The target is an Ig-like domain-containing protein from Boreoeutheria.

Target sequence: MAAGRAAPPRCRPRLLLPLLLLLLLPAPSDGLGHSAELAFAVEPSDDVAVPGQPVVLGCKVEGTPPVRITWRKNGVELPESTHSTVLANGSLMIRHFLLDGGGGPSDEGDYECVAQNRFGLVVSRKARIQAAILLAV

Starting minibinder: MELIIRVRRVSDNVAERLEEIVREYADEEKVEIEVEYDEDALEILRRHGYEVFEEDGETYARRPIPDDDRGRYVIFRIRQ

Structure prediction before any mutation:
Amino acid sequence: MAAGRAAPPRCRPRLLLPLLLLLLLPAPSDGLGHSAELAFAVEPSDDVAVPGQPVVLGCKVEGTPPVRITWRKNGVELPESTHSTVLANGSLMIRHFLLDGGGGPSDEGDYECVAQNRFGLVVSRKARIQAAILLAV
Amino acid sequence: MELIIRVRRVSDNVAERLEEIVREYADEEKVEIEVEYDEDALEILRRHGYEVFEEDGETYARRPIPDDDRGRYVIFRIRQ
């Protein structure tokens, strides 16, 4: 060990030796850092829901824990409620799909899963959820 | 006797989901899926193996229901 390093860990940039040996790679590889990056294993898909029935929007995220998952509807964060709940696996459950033909509240819309850890935040694809209206003739 | 399922748009996952819903109403004499607005619906349905045809000025797409002993079809009616 070289003596004379009363200075702080600035000698740690002696990473130059192992760095040079390990970094003879052609280009920086995103594959080496991707364990810290968030990635969706499951993203929500466009779907239909029968009014009054439950619907579950899938979301599963890989990344460095802890990972916080929230949901947006039409760009606005959804609050936790008895009506819609983020499940332990990150999926959104809407217990009774709401459709109001008179301009009242509706669960139709564009949904996004939002995942965040200490390294960053990612947003899923936009999934359009619409009512499947059943009419007996 | 007849059930109409009305949706606005068709995408790949929606087409699959609608087929599942049609099978849940297997006892109905006729189940028709009405698409109210979607310029891409025919391309998506053709990709899913639907045969497109026109009848009485309306555009339809149909596909046999797999494993259906009654020989029924999933039928979409595409509105303008």
């Amino acid at each position: 060990m070289a003596a004379g390093r009363a200075a702080p860990p600035r000698c740690r940039p002696r990473l130059l030796l192992p760095l040079l040996l390990l970094l003879l790679l052609p280009a920086p590889s995103d594959g080496l850092g991707h364990s810290a990056e968030l990635a969706f294993a499951v993203e929500p898909s466009d779907d239909v829901a029968v009014p009054g029935q439950p619907v579950v929007l899938g979301c599963k995220v890989e990344g460095t824990p802890p990972v916080r998952i929230t949901w947006r509807k039409n760009g606005v964060e959804l609050p936790e409620s008895t009506h819609s709940t983020v499940l332990a696996n990150g999926s959104l459950m809407i217990r009774h799909f709401l459709l109001d033909g008179g301009g009242g509240p509706s669960d139709e819309g564009d949904y996004e899963c939002v995942a965040q850890n200490r390294f960053g935040l990612v947003v899923s694809r936009k999934a359009r959820i619409q009512a499947a209206i059943l009419l007996a003739v | 006797m007849e059930l109409i399922i009305r949706v606005r748009r068709v995408s790949d996952n929606v087409a699959e989901r609608l087929e599942e819903i049609v099978r849940e109403y297997a006892d109905e004499e006729k189940v028709e899926i009405e698409v109210e607005y979607d310029e891409d619906a025919l391309e998506i349905l053709r990709r899913h193996g639907y045969e497109v045809f026109e009848e009485d000025g309306e555009t339809y797409a149909r596909r046999p229901i797999p494993d259906d002993d009654r020989g029924r079809y999933v039928i979409f009616r595409i509105r303008q």

All structures and changes in binding described here are computed, and none has been checked by experiment.

## Position 19

What does valine in place of Glu19 do, at a site in the binder's first helix with no steady target contact? Predicted affinity falls sharply. Val19 is no more engaged, while the binder's Arg17 and Ile21 add contacts around the target's Val48. These contacts do not explain the loss, and the starting design remains the baseline.

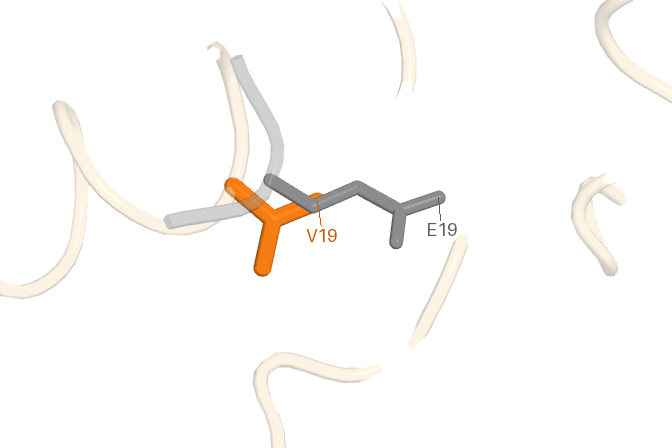
Valine in place of Glu19, with no target residue nearby; close-ups show old side chains gray, new ones orange and target residues blue. The close-ups each come from a single predicted structure, whose polar contacts are dashed; the text counts only contacts that most of the models share.

## Positions 4, 7 and 8

The binder's first strand pairs with the target's Leu135 through Ile4 and touches its Ala132 through Val7, and the following loop's Arg8 forms a salt bridge to the target's Glu108. What about valine in place of Ile4, alanine in place of Val7 and histidine in place of Arg8? This mutant is expected to reduce affinity greatly, and it cannot be placed reliably on the target. Smaller strand side chains may leave gaps, though no edit can be singled out.

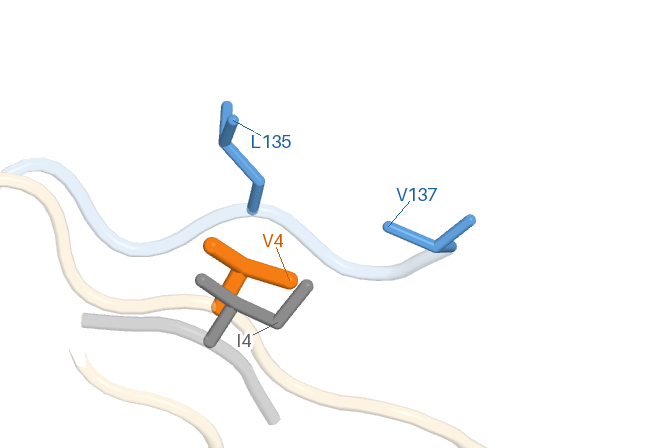
Valine in place of Ile4, beside the target's Leu135 and Val137.

## Positions 2, 3 and 6

Glu2 and Arg6 make backbone hydrogen bonds to the target's Val137 and Ile133, and Leu3 only grazes the target. How does the strand take histidine in place of Glu2, aspartate in place of Leu3 and lysine in place of Arg6? Predicted affinity falls steeply. Lys6 keeps its bond, but His2 now rests on the target's Leu134 and Asp3 pairs with its Leu135, suggesting that the strand has slipped out of register.

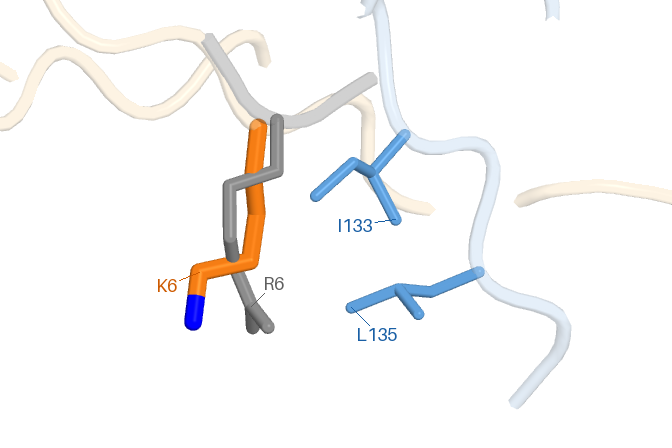
Lysine in place of Arg6, with the target's Ile133 and Leu135.

## Positions 2, 5 and 17

Glu2 pairs with the target's Val137, Ile5 leans on its Leu134, and the helix's Arg17 forms a salt bridge to its Asp47. What follows from phenylalanine in place of Glu2, methionine in place of Ile5 and tyrosine in place of Arg17? Predicted affinity falls a long way, and no dependable binding arrangement emerges. Losing the charge pair or the strand-favoring isoleucine could be responsible.

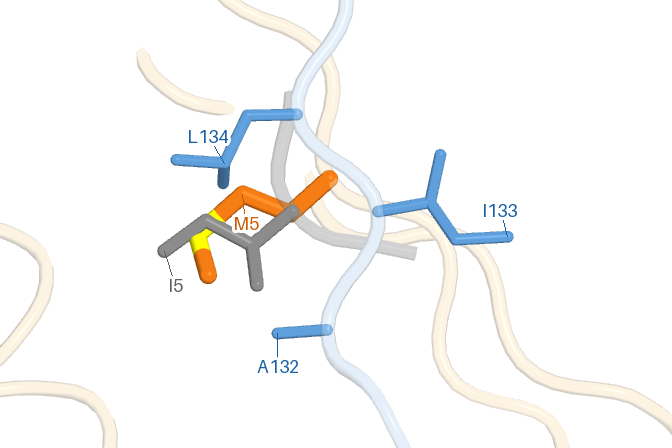
Methionine in place of Ile5, near the target's Ala132, Ile133 and Leu134.

## Position 15

Does valine in place of Ala15 matter, when this helix residue has no lasting target contact? The edit is expected to enhance affinity, and the mutant becomes the baseline. Val15 makes no steady contact either, so any benefit is probably indirect, perhaps through packing within the binder.

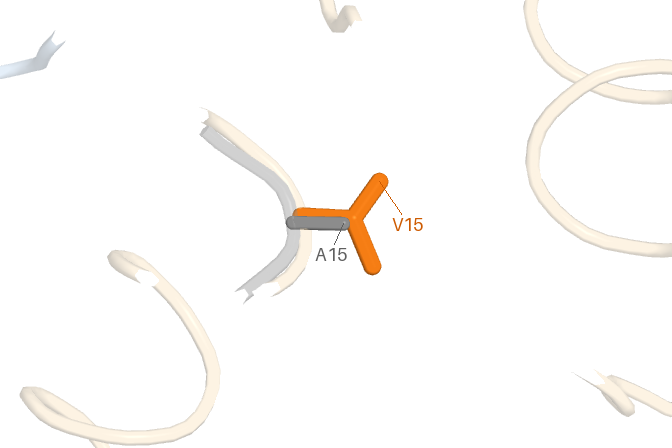
Valine in place of Ala15, with no target residue close enough to draw.

## Position 8, asparagine

Arg8 holds the target's Glu108 by charge and hydrogen-bonds to its Gln130 through the backbone. What happens with asparagine in place of Arg8? Predicted affinity falls markedly. The backbone bond survives and the salt bridge disappears, though that alone may not account for so large a change.

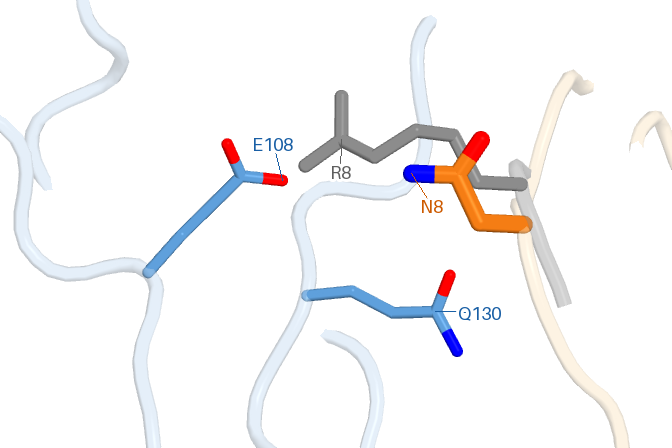
Asparagine in place of Arg8, with the target's Glu108 and Gln130.

## Position 24

What about glutamine in place of Glu24, a helix residue without a steady target partner? Predicted affinity hardly moves, and the baseline stays. Gln24 also lacks a partner, so this charge alone seems unimportant.

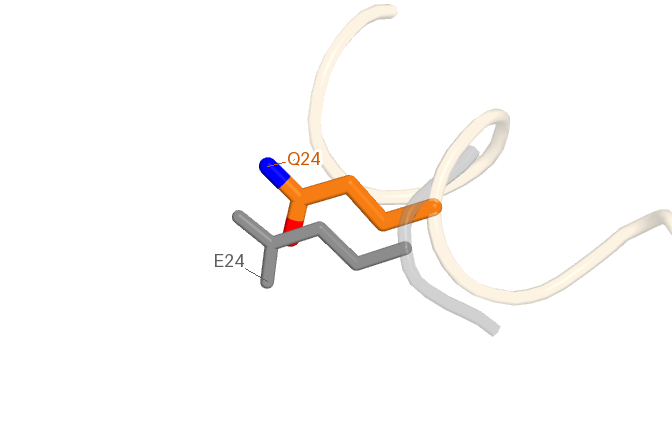
Glutamine in place of Glu24, with no target residue nearby.

## Positions 1, 7 and 14

Met1 brushes the target's end, Val7 touches its Ala132, and the helix's Val14 covers its Asp46, Asp47 and Val48. How do tyrosine in place of Met1, methionine in place of Val7 and threonine in place of Val14 fare? Together they are expected to reduce affinity substantially. Thr14 keeps the same neighbors, but Met7 reaches the target's Val48 and Gln130, and the binder's Asn13 loses its contacts. The longer side chain may nudge the helix aside.

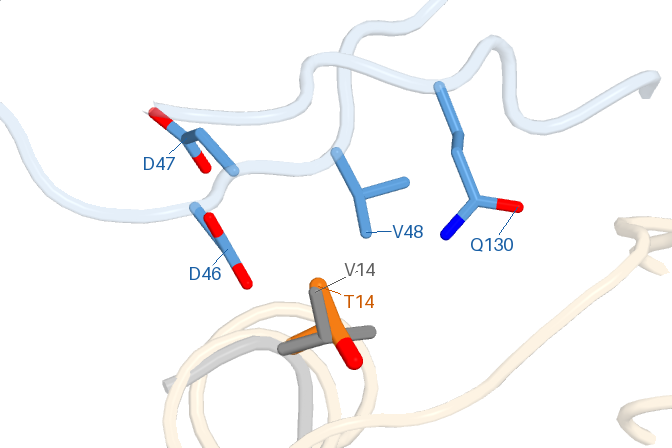
Threonine in place of Val14, with the target's Asp46, Asp47, Val48 and Gln130.

## Position 9

The loop's Arg9 makes a backbone hydrogen bond to the target's Gln130. What does methionine in place of Arg9 bring? Predicted affinity falls. The bond persists, so the contacts offer no explanation.

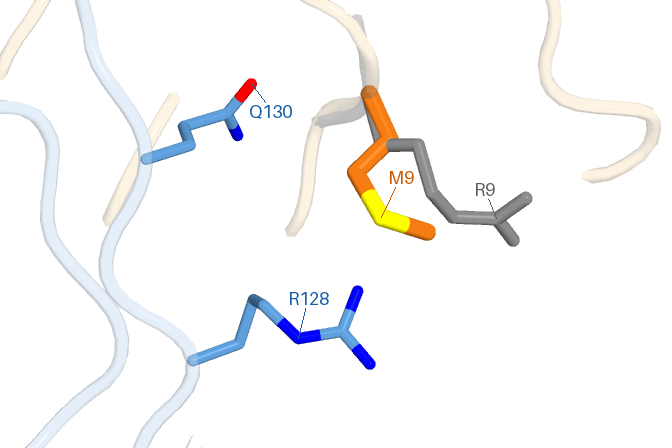
Methionine in place of Arg9, near the target's Arg128 and Gln130.

## Positions 16, 24 and 26

What comes of arginine in place of Glu16, glutamine in place of Glu24 and isoleucine in place of Ala26, at helix sites with no steady target contact? Predicted affinity rises, and all three edits enter the baseline. None adds a contact of its own. Less negative charge may suit the target's acidic Asp46 and Asp47, or the fold may be steadier. Gln24 did little alone, but the contributions cannot be separated here.

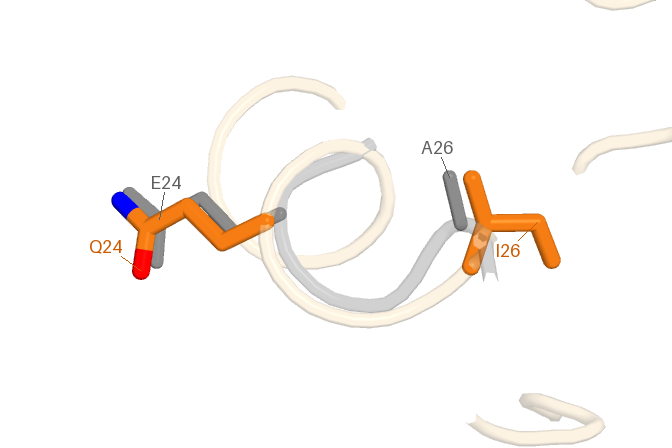
Glutamine in place of Glu24 and isoleucine in place of Ala26, with no target residue nearby.

## Positions 4, 5 and 7

Ile4, Ile5 and Val7 lie against the target's Val137, Leu134 and Ala132, respectively. What if the strand carries methionine in place of Ile4, threonine in place of Ile5 and asparagine in place of Val7? Predicted affinity falls drastically, and the binder's placement becomes uncertain. Two polar side chains probably suit this greasy stretch poorly.

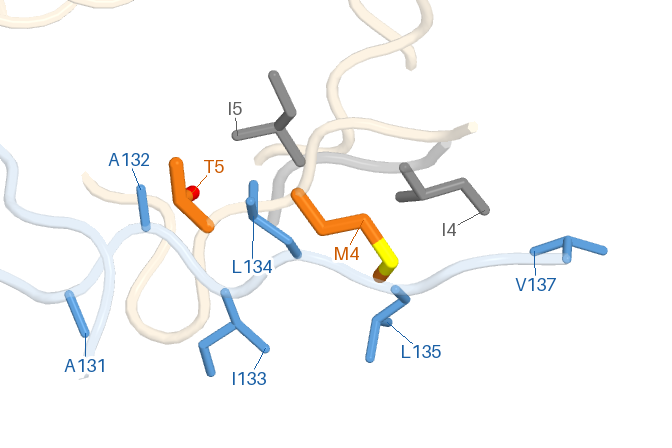
Methionine in place of Ile4 and threonine in place of Ile5, overlaid on the baseline's pose beside the target's Ala131 to Leu135 and Val137.

## Positions 4, 17 and 18

Ile4 touches the target's Val137, Arg17 bonds to its Asp47 and the backbone of its Val48, and Leu18 rests on that valine. What about leucine in place of Ile4, phenylalanine in place of Arg17 and isoleucine in place of Leu18? The mutant is expected to reduce affinity severely. Leu4 shifts its packing to the target's Leu135, Phe17 trades polar bonds for nonpolar contacts, and Ile18 disengages. The binder's Arg8 and Ser11 also lose hydrogen bonds, which the new packing apparently cannot offset.

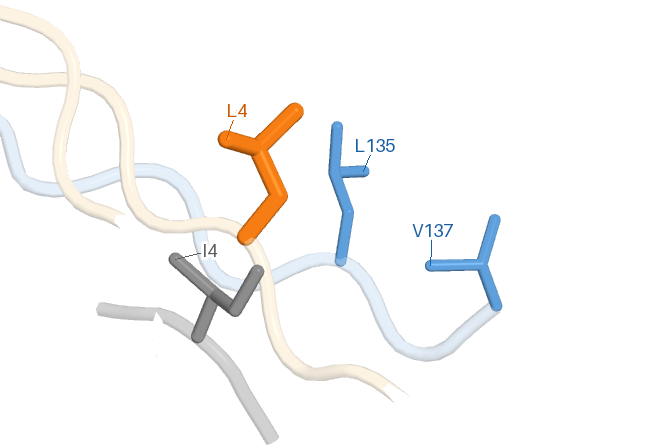
Leucine in place of Ile4, with the target's Leu135 and Val137.

## Position 8, lysine

How does lysine in place of Arg8 affect a site that engages the target's Glu108 and Gln130? Predicted affinity holds steady, and the baseline is kept. Lys8 preserves both interactions, as befits another long, positive side chain.

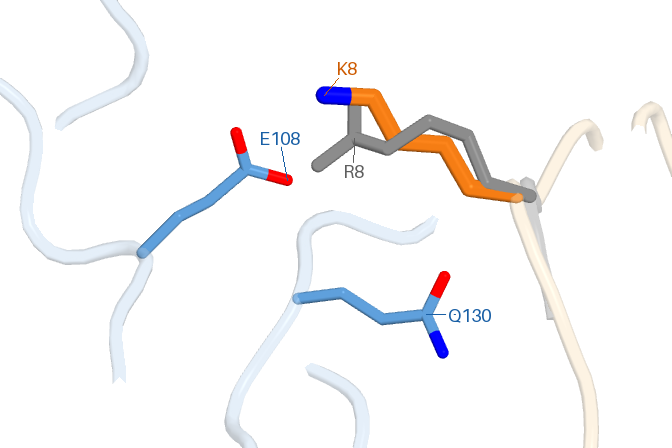
Lysine in place of Arg8, with the target's Glu108 and Gln130.

## Positions 8, 9 and 17

Arg8 and Arg17 form salt bridges to the target's Glu108 and Asp47, and Arg9 bonds to its Gln130. What results from leucine in place of Arg8, aspartate in place of Arg9 and lysine in place of Arg17? Predicted affinity falls. Asp9 adds a hydrogen bond to Gln130, but Leu8 has no salt bridge, and Lys17 keeps its own while losing the bond to the target's Val48. The more negative binder may suit this acidic surface less well.

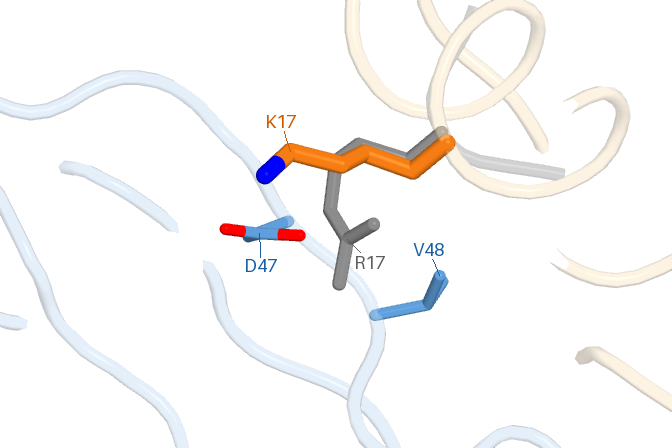
Lysine in place of Arg17, with the target's Asp47 and Val48.

## Position 7

Val7 sits against the target's Ala132. What does tyrosine in place of Val7 do? It is expected to reduce affinity. The ring also reaches the target's Val48, Gln130 and Ala131, but the binder's Arg8 loses its backbone bond to Gln130. The added bulk may disturb the adjoining loop.

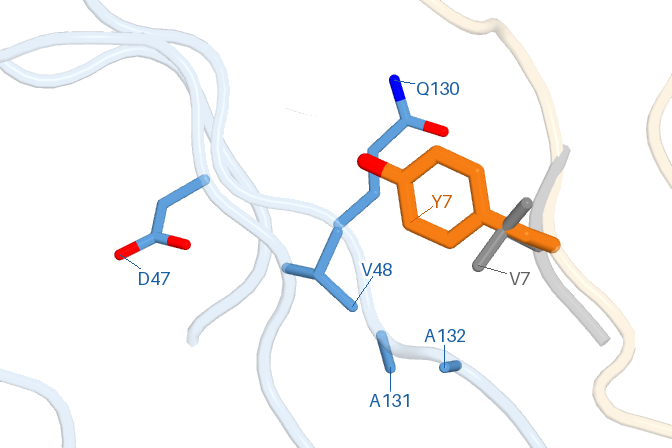
Tyrosine in place of Val7, with the target's Asp47, Val48, Gln130, Ala131 and Ala132.

## Position 2

Glu2 pairs with the target's Val137. Does glutamine in place of Glu2 change anything? Predicted affinity is essentially unchanged, and the edit is not kept. The pairing remains, presumably because it uses only backbone atoms.

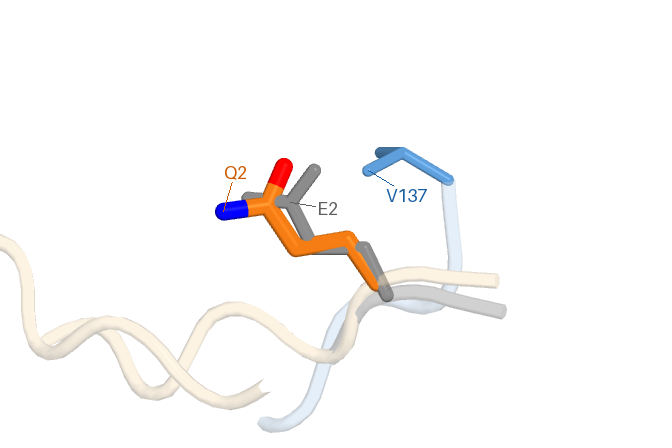
Glutamine in place of Glu2, beside the target's Val137.

## Position 8, histidine

What about histidine in place of Arg8 on its own, opposite the target's Glu108 and Gln130? Predicted affinity stays level, as does the choice of baseline. His8 keeps the backbone bond without the salt bridge, and the binder's Ile21 gains contact with the target's Val50. The bridge therefore seems dispensable, leaving asparagine's result unexplained.

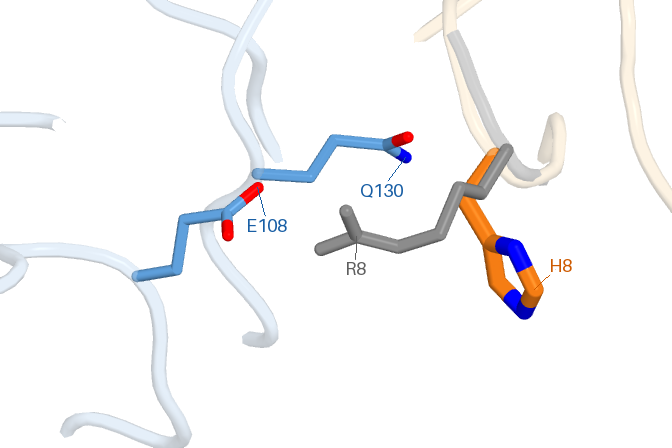
Histidine in place of Arg8, with the target's Glu108 and Gln130.

## Positions 2, 9 and 18

Glu2 and Arg9 make backbone bonds to the target's Val137 and Gln130, and Leu18 covers its Val48. How do serine in place of Glu2, histidine in place of Arg9 and valine in place of Leu18 fare? Predicted affinity falls heavily. Both bonds survive, but Val18 scarcely reaches Val48, and the binder's Val14 leaves the target's Asp46 and Asp47. The shorter side chain at 18 may unseat the helix, though it is not tested alone.

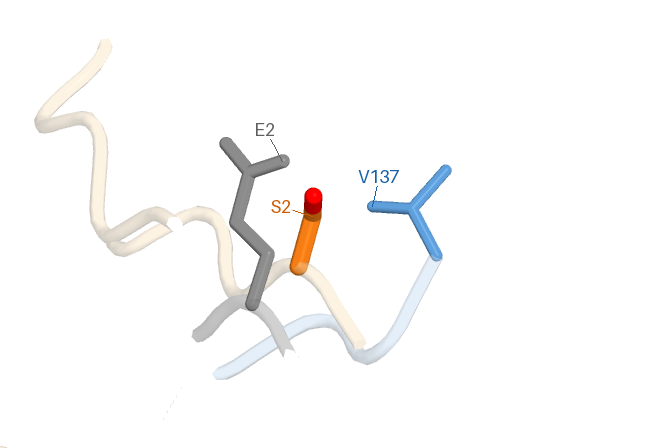
Serine in place of Glu2, beside the target's Val137.

## What the predictions favor

The best design carries Val15, Arg16, Gln24 and Ile26, none in steady contact with the target. Its predicted affinity is far above that of the start, and its interface is modelled with confidence.

Final sequence: MELIIRVRRVSDNVVRRLEEIVRQYIDEEKVEIEVEYDEDALEILRRHGYEVFEEDGETYARRPIPDDDRGRYVIFRIRQ

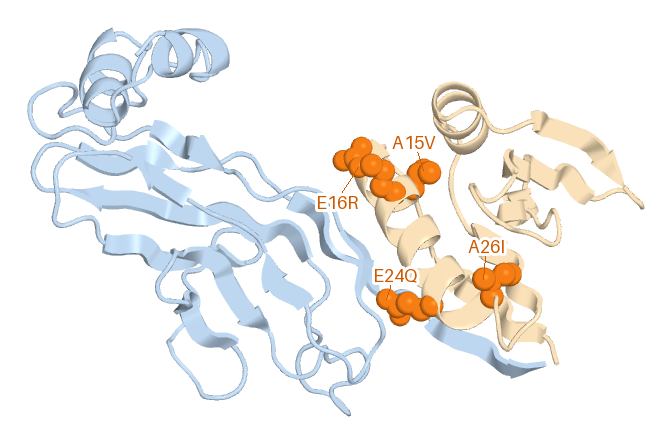
The final complex, with the target pale blue, the binder pale orange and the changed side chains as orange spheres.

The predictions favor a binder strand whose positions 2, 4 and 6 pair with the backbone of the target's Val137, Leu135 and Ile133. Its packing side chains are best left branched and nonpolar, with isoleucine at 4 and 5 and a compact valine at 7. In the loop, position 8 accepts arginine, lysine or histidine, and position 9 does best with arginine among the residues tried.

On the helix, the favored design has Val14 and Leu18 against the target's Val48 and Arg17 paired with its Asp47, although these positions are changed only in combinations. The predictions argue against asparagine at 8, tyrosine at 7, methionine at 9, valine at 19 and extensive rewriting of the strand. The predicted gains come from helix positions outside the contact surface, with the interface side chains preserved.